Mutations in a minibinder against an Enterococcus DUF3284 protein

The starting design was a 63-residue minibinder whose two helices and long connecting loop lay against a DUF3284 domain-containing protein from Enterococcus.

Target sequence: MRTDTLSCSYQMNTTPTDFSRVLLAEQEKFFLAKQAQEPFGEGCRIETMIQTKTAPRLVPAVMTVKKIAADELWLRTTHEEGVIDQRYSFAPGRKGKLQVTYSEQSRFAQQKTTYSFMLAALFYKFFFNRGVKKRLRYLEAACQRAGTNEKNGEN

Starting binder sequence: MKIEEIIKEVLEAFKRMEYRYEYQDKNKDEFDEFNGIYFFDKKDFKIGYKLFKKILKILLSLQ

Modelled complex:
Amino acid sequence: MRTDTLSCSYQMNTTPTDFSRVLLAEQEKFFLAKQAQEPFGEGCRIETMIQTKTAPRLVPAVMTVKKIAADELWLRTTHEEGVIDQRYSFAPGRKGKLQVTYSEQSRFAQQKTTYSFMLAALFYKFFFNRGVKKRLRYLEAACQRAGTNEKNGEN
Amino acid sequence: MKIEEIIKEVLEAFKRMEYRYEYQDKNKDEFDEFNGIYFFDKKDFKIGYKLFKKILKILLSLQ
Repeated sequence: MRTDTLSCSYQMNTTPTDFSRVLLAEQEKFFLAKQAQEPFGEGCRIETMIQTKTAPRLVPAVMTVKKIAADELWLRTTHEEGVIDQRYSFAPGRKGKLQVTYSEQSRFAQQKTTYSFMLAALFYKFFFNRGVKKRLRYLEAACQRAGTNEKNGEN
Repeated sequence: MKIEEIIKEVLEAFKRMEYRYEYQDKNKDEFDEFNGIYFFDKKDFKIGYKLFKKILKILLSLQ
């Protein structure tokens, strides 16, 4: 079994409570849009279509909420060729910020190594970092909008 | 590893990225930009294409 991890960290201007609330709300919307048959929470599952590193076409997969904790959200996606684990980890950051780390860990049933796959992995890592920072900036903005709306509504 | 082999590997890696992007673009309704497993968007592909062309140009100059 081969394990391949892509990870990106971001210093977010929000609190753990605000980030957790916004993150879980976004995941709940996503699961509902994918027609989850259970209330959102640990054990909740959806059927979805994904691309894998070995299959550029969409393949069927099942995504399950594995863990919701004060400092972590863990989602597992199982497909015919392996498993992908997504993790958001939260820790105190610099200057009162929140350090958020997003990772995707892929486990493959078969090991395959070629130079083309290795070079593709470098390209995927570069764009993974860009895309994750874009995703985390989106979540940061949502945290700040929620905080602004709360302050304005209380005045 | 010889320059020619490196060039071939770079071309193959780019073809994999291009095919993935094209499939995502054709099946956009199946992807969420900010949730789920990460996918390429059009801007990232354009940046990658420019980077690929620069890398390829350098490699060809070394032959």

The binder's helices met a largely hydrophobic target helix bearing Leu119, Phe123 and Phe127, and the first also reached the target loop from Gln51 to Leu58. The binder's loop ran past the target's Phe30 and Arg135 and the strand residues Gln86 and Glu104. All structures and binding outcomes here were computed, with no experimental measurements behind them.

1. G36P replaced a binder loop glycine whose backbone hydrogen-bonded to the target's Gln86 and Arg135. Predicted binding under this mutation was impaired, and no reliable pose emerged. Proline lacks an amide hydrogen and restricts the backbone, which the loop, with these neighbours, may not have accommodated.

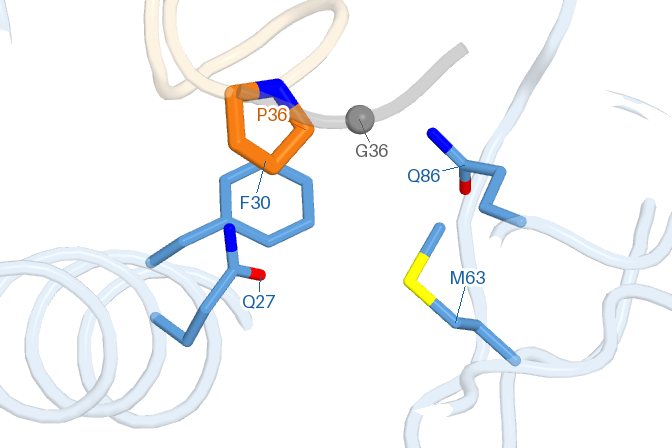
G36P beside the target's Gln27, Phe30, Met63 and Gln86, with the old side chain gray, the new one orange and target residues blue. Dashes in these pictures mark polar contacts in a single prediction; only those that persist from model to model count as bonds in the text.

2. A13G, E30M, Y38F and D41T came together. Binder Ala13 had touched target Ala120, Glu30 had met Lys34 and Leu58, Tyr38 had hydrogen-bonded to Glu104 and Phe127, and Asp41 had paired with Lys134. Predicted binding deteriorated versus the starting design, and placement was uncertain. Losing the salt bridge or loosening the helix with glycine could have contributed.

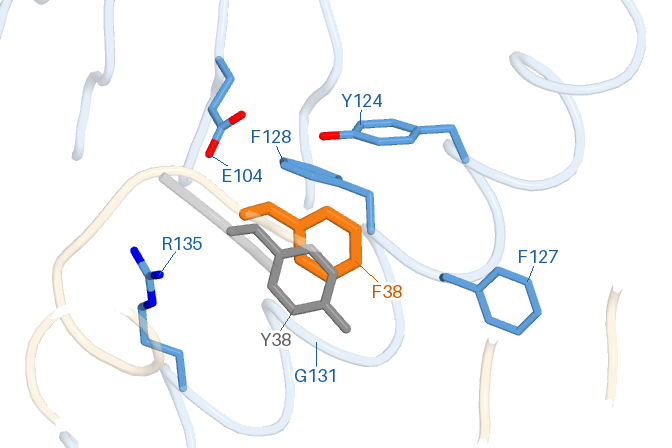
Y38F near the target's Glu104, Phe127, Phe128 and Gly131.

3. E30Q and F31M altered binder loop residues resting on target Leu58, while I47W and L51V altered second-helix residues beside target Phe127 and Phe123, respectively. These mutations weakened predicted binding, leaving no dependable pose. Tryptophan may have crowded the helix contact, but its effect was not isolated.

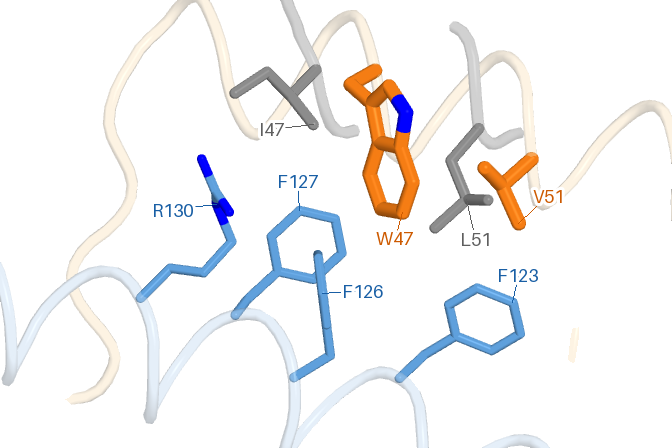
I47W and L51V opposite the target's Phe123, Phe126 and Phe127.

4. D32E and F40W enlarged two binder loop residues: Asp32, against target Phe30, and Phe40, against target Tyr124 and Phe127. With both made, binding was likely to be far poorer. The complex could not be modelled with confidence; perhaps one of these sites had little spare room.

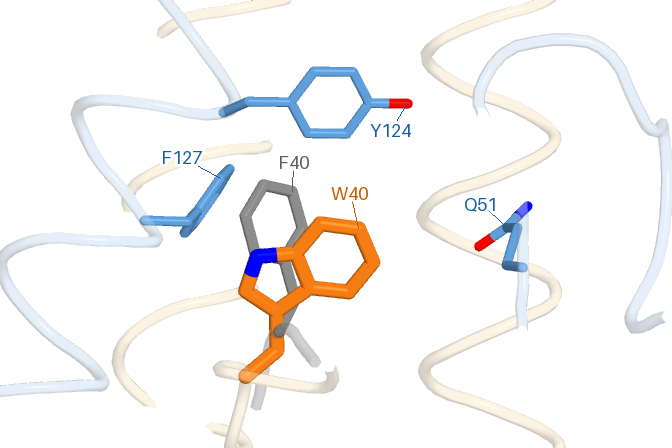
F40W near the target's Gln51, Tyr124 and Phe127.

5. N35G, I37G and Y38I recast the binder loop, and I47A shortened a second-helix residue touching target Phe127. Asn35 had contacted the target's Gln27 and Phe30, Ile37 its Ile84 and Gln86, and Tyr38 its Glu104, Phe127, Phe128 and Gly131. Predicted binding was greatly improved, and this became the best design so far. Ile38 lay against target Phe128 and Gly131, Ala47 met Phe126, and the backbones of Gly37 and Glu33 bonded to Arg135. Smaller side chains probably let the loop reseat, although no single mutation could be credited.

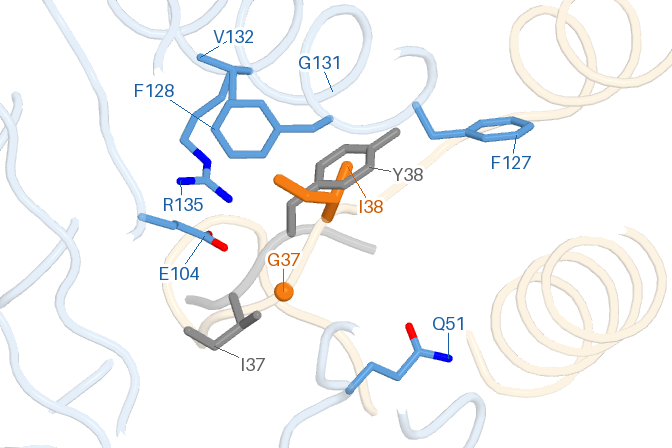
Y38I and I37G among the target's Glu104, Phe128, Gly131 and Arg135.

6. V10F, A13L and G48A added bulk to the binder helices facing target Leu119 and Phe123, while R20Y replaced an arginine bonded to the backbone of target Thr52 and Lys53. Predicted binding deteriorated sharply versus the best design so far. The enlarged helix residues all reached Phe123, but Tyr20 only rested on target Gln51 and Pro56, and binder Phe14 lost Phe123. The added packing apparently did not offset what was lost.

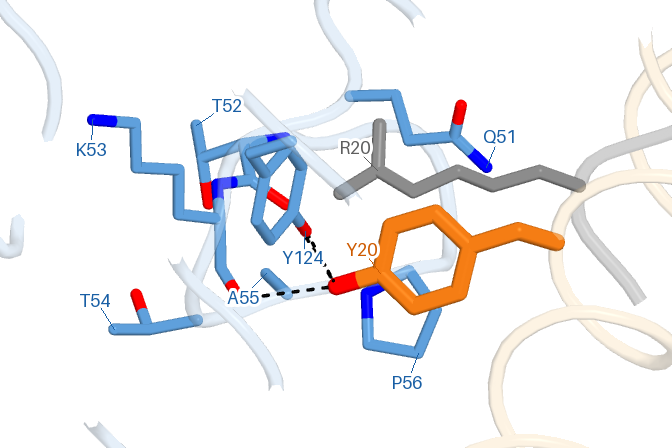
R20Y beside the target's Gln51, Thr52, Lys53 and Pro56.

7. G37S, I38V, F40R and F52Y changed binder residues touching the target's Arg135, Phe128, Phe127 and Phe123, respectively. Together they greatly weakened predicted binding, and no credible pose was found. Placing a charge and a hydroxyl against aromatic surface was one plausible cost.

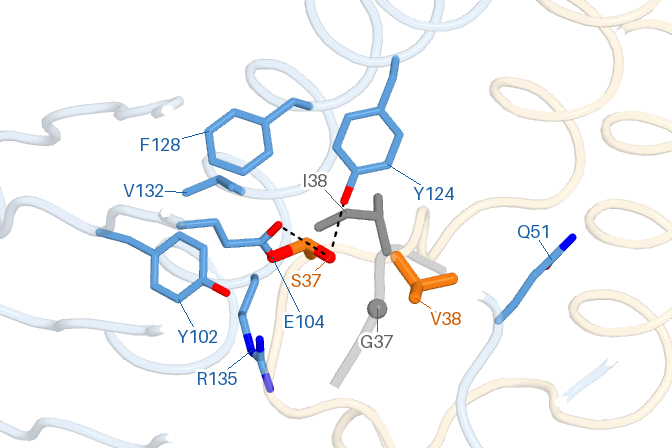
I38V and G37S near the target's Glu104, Phe128 and Arg135.

8. R20T alone shortened the binder's first-helix arginine, which lay on target Pro56 and bonded to the Thr52 and Lys53 backbone. With this mutation, binding was likely to be poorer. Thr20 only grazed target Gln51 and Pro56, suggesting that arginine's reach and hydrogen-bond donors were needed to hold this target loop.

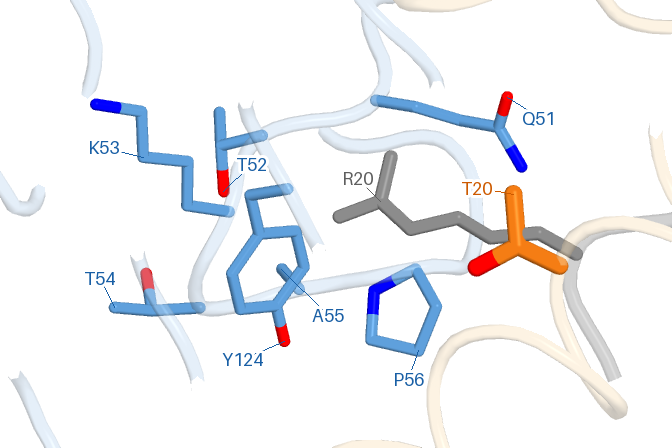
R20T beside the target's Gln51, Thr52, Lys53 and Pro56.

9. G36P was tried again in the remodelled binder loop, where Gly36 now only brushed target Met63 and Gln86. Predicted binding was improved, and the proline was carried forward. Its ring settled against the target's Ile50, Thr77, Ile84 and Gln86, while the backbones of binder Phe34, Gly35 and Gly37 bonded to Gln86, Arg135 and Glu104, respectively. The flanking glycines, absent from the first variant, probably gave proline the freedom to fit this largely nonpolar pocket.

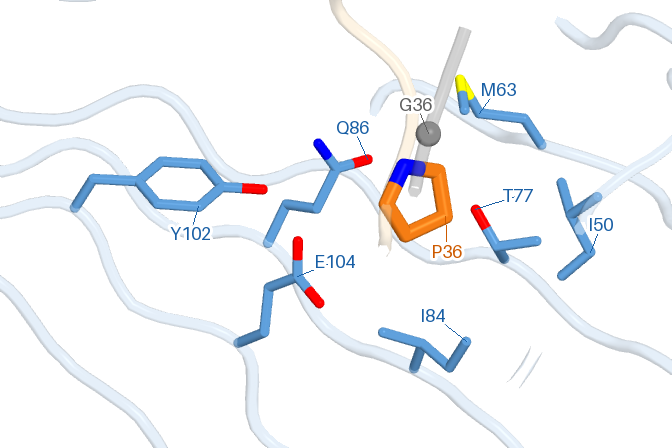
G36P among the target's Ile50, Met63, Thr77, Ile84 and Gln86.

10. Y23F removed the hydroxyl from a binder first-helix residue lying on target Arg57 and Leu58. Predicted binding held steady versus the best design so far, and the mutation was not retained. Phe23 kept the same partners, so the ring seemed to matter more than the hydroxyl.

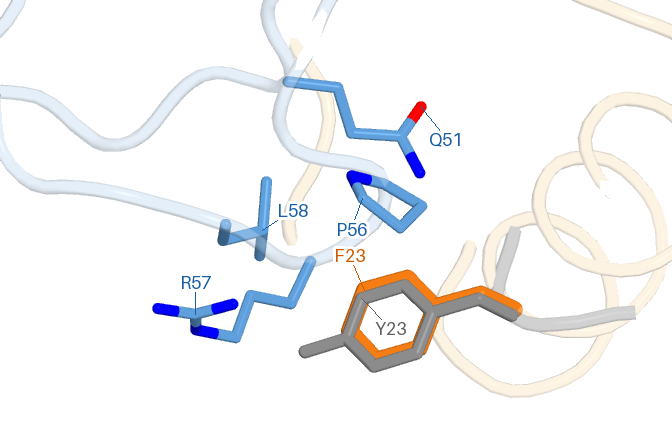
Y23F against the target's Pro56, Arg57 and Leu58.

11. D32G and P36G removed binder side chains from target Phe30 and the Ile84 pocket, while F45H and L51F altered second-helix residues near target Phe127 and Phe123. The combination greatly weakened predicted binding, with no trustworthy pose. Emptying the pocket and leaving three consecutive glycines may have made the loop too mobile.

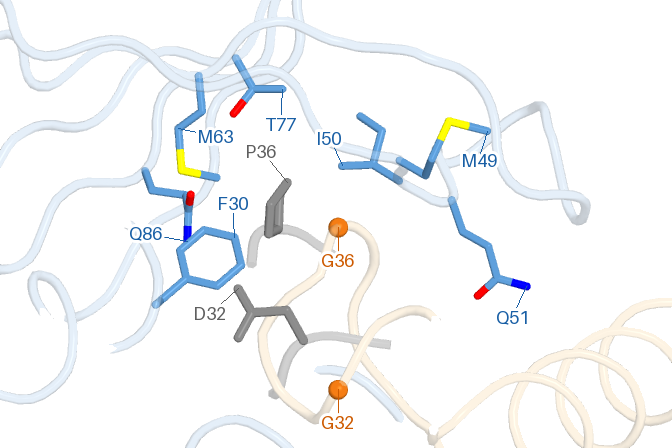
P36G and D32G, laid onto the earlier design's pose, near the target's Phe30, Ile50, Met63 and Gln86.

12. I6M, R20Q, Q24Y and G35Y were combined. Binder Ile6 had skimmed target Leu119, Arg20 had held the Thr52 and Lys53 backbone, Gln24 had bonded to Gln51, and Gly35 to Arg135. With these mutations, binding was likely to be far poorer. Met6 reached target Phe117 and Tyr35 gained bonds to Lys34 and Thr48, but Gln20 merely touched Gln51 and Tyr24 made no lasting contact. The lost bonds to the target loop may have outweighed the gains.

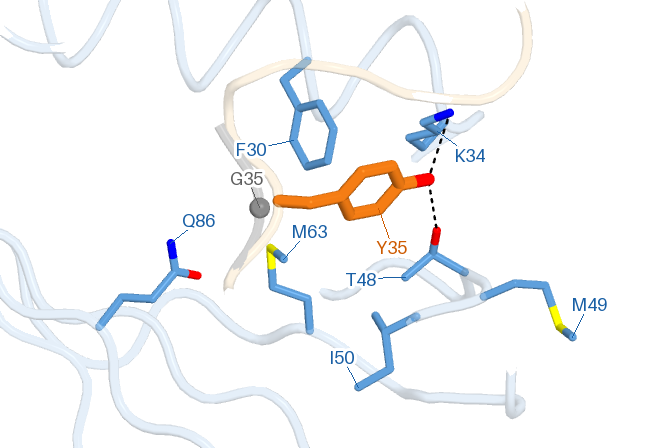
G35Y near the target's Phe30, Lys34 and Thr48.

13. F34V shrank a binder loop residue packed against target Glu26, Arg135, Tyr138 and Leu139, and D44T neutralised a second-helix aspartate paired with target Arg130 and Lys134. Predicted binding under these mutations was severely impaired. Val34 no longer packed against Arg135 or Tyr138, and Thr44 touched Phe127 and Arg130 without salt bridges. Either loss could have been responsible.

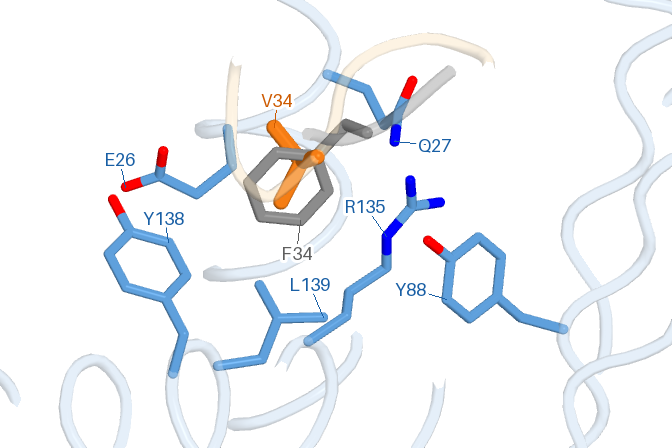
F34V among the target's Glu26, Arg135, Tyr138 and Leu139.

14. G37N and I55V changed the binder glycine bonded to target Glu104 and a second-helix residue touching target Phe123. Predicted binding deteriorated versus the best design so far. Asn37 turned to target Ile50 and Gln51, giving up Glu104, and Val55 fell out of steady contact. The side chain at 37 may have shifted the loop, though the shorter valine could also have mattered.

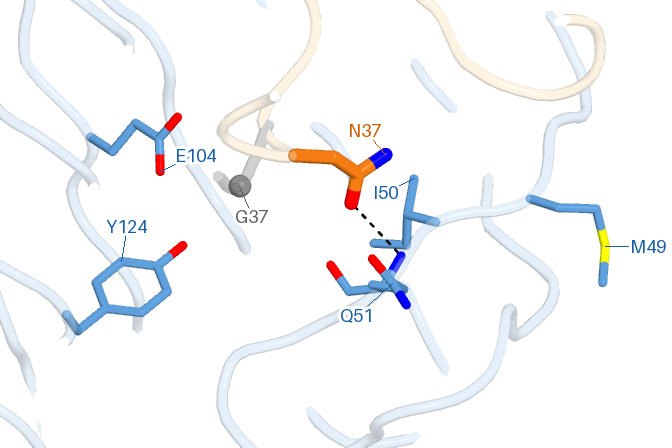
G37N near the target's Ile50, Gln51 and Glu104.

15. M17R replaced a binder first-helix methionine nestled among target Phe123, Tyr124 and Phe127, and E30Y replaced a loop glutamate touching target Leu58. The pair greatly weakened predicted binding, and the binder's position was unresolved. Burying a charge in the aromatic cluster seemed the likelier cause.

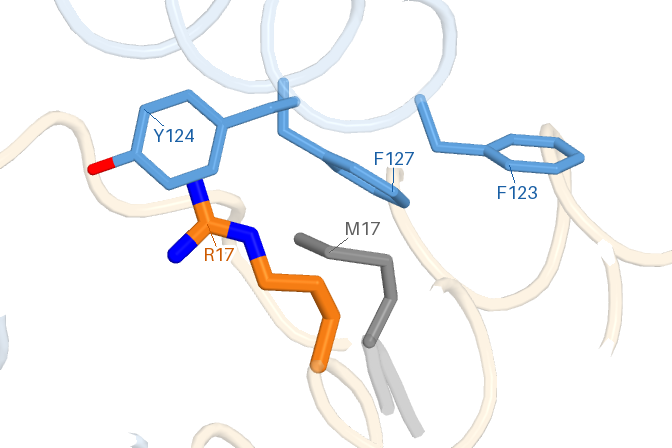
M17R, laid onto the earlier design's pose, beside the target's Phe123, Tyr124 and Phe127.

16. F14W enlarged a binder first-helix ring touching target Phe123, accompanied by E30Y at the Leu58 contact. With both made, binding was likely to be better, and this became the best design so far. Trp14 spanned target Phe123 and Phe127, while Tyr30 stayed on Leu58. The broader indole plausibly covered more aromatic surface, although the two contributions were not separated. That Tyr30 was tolerated here pointed further to M17R in the preceding variant.

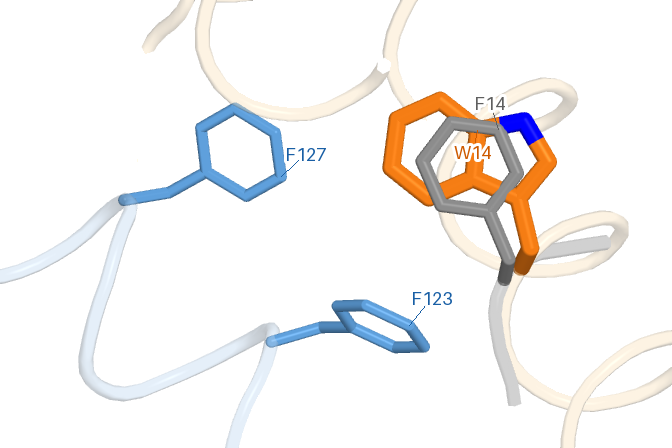
F14W against the target's Phe123 and Phe127.

17. A13P, R20K, F31W and D32E changed binder residues contacting, respectively, the target's Ala120 and Phe123, its Thr52 and Lys53 backbone, its Gln51 and Leu58, and its Phe30. Predicted binding was severely impaired, with no convincing pose. Proline may have disrupted the first helix, and lysine offered fewer hydrogen-bond donors than arginine.

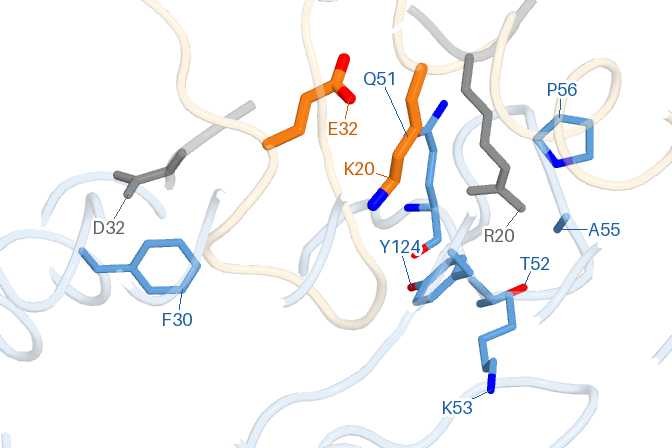
R20K and D32E, laid onto the earlier design's pose, near the target's Phe30, Thr52, Lys53 and Pro56.

18. M17V shortened the binder methionine among target Phe123, Tyr124 and Phe127, and E33I replaced a loop residue whose backbone bonded to target Arg135. Predicted binding deteriorated sharply versus the best design so far. Ile33 kept that bond and touched target Tyr138, but Val17 reached only Phe127, and binder Tyr19 and Arg20 lost hydrogen bonds to the target loop. A short, branched residue at 17 may have unsettled the first helix.

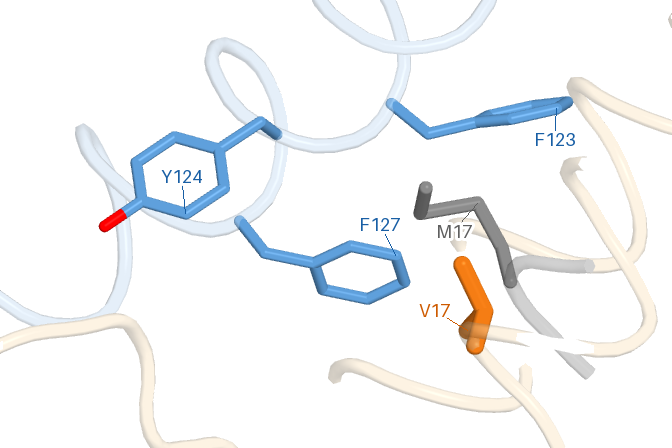
M17V beside the target's Phe123, Tyr124 and Phe127.

The best design overall was variant 16, carrying F14W, E30Y, N35G, G36P, I37G, Y38I and I47A. It had a confidently modelled interface and was predicted to bind far better than the starting design.

Final binder sequence: MKIEEIIKEVLEAWKRMEYRYEYQDKNKDYFDEFGPGIFFDKKDFKAGYKLFKKILKILLSLQ

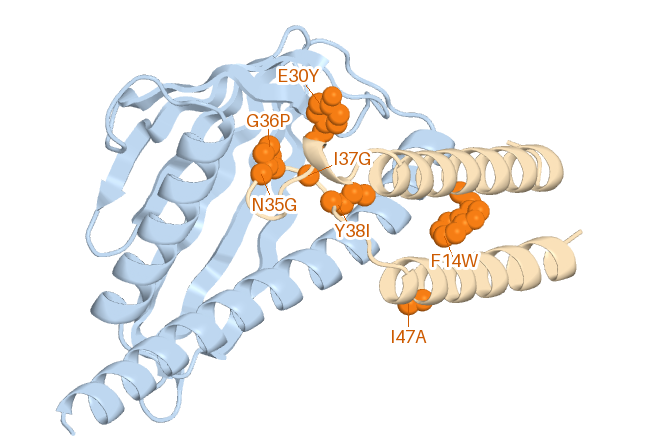
The final complex, with the target pale blue, the binder pale orange and side chains differing from the start as orange spheres.

Overall, the predictions favoured hydrophobic cover of the target's Phe123 and Phe127, supplied by binder Trp14, Met17, Phe40 and the second helix. In the binder loop they favoured proline at 36, flanked by glycines, to fill the pocket by target Ile84, with backbone bonds to Gln86, Glu104 and Arg135 alongside. The best design also placed a large aromatic at 34 against target Tyr138 and Leu139, and isoleucine at 38 against Phe128. Around these contacts, the predictions favoured arginine at binder position 20 for the target's Thr52 and Lys53 backbone, an aromatic ring at 23 for Arg57 and Leu58, and acidic residues at 41 and 44 for Arg130 and Lys134. They disfavoured shortening Arg20 and placing proline at 36 in the original loop. On the less certain evidence of combined mutations, they also argued against a charged or short residue at 17, glycine or proline at 13, a smaller residue at 34, and side chains at 35 or 37.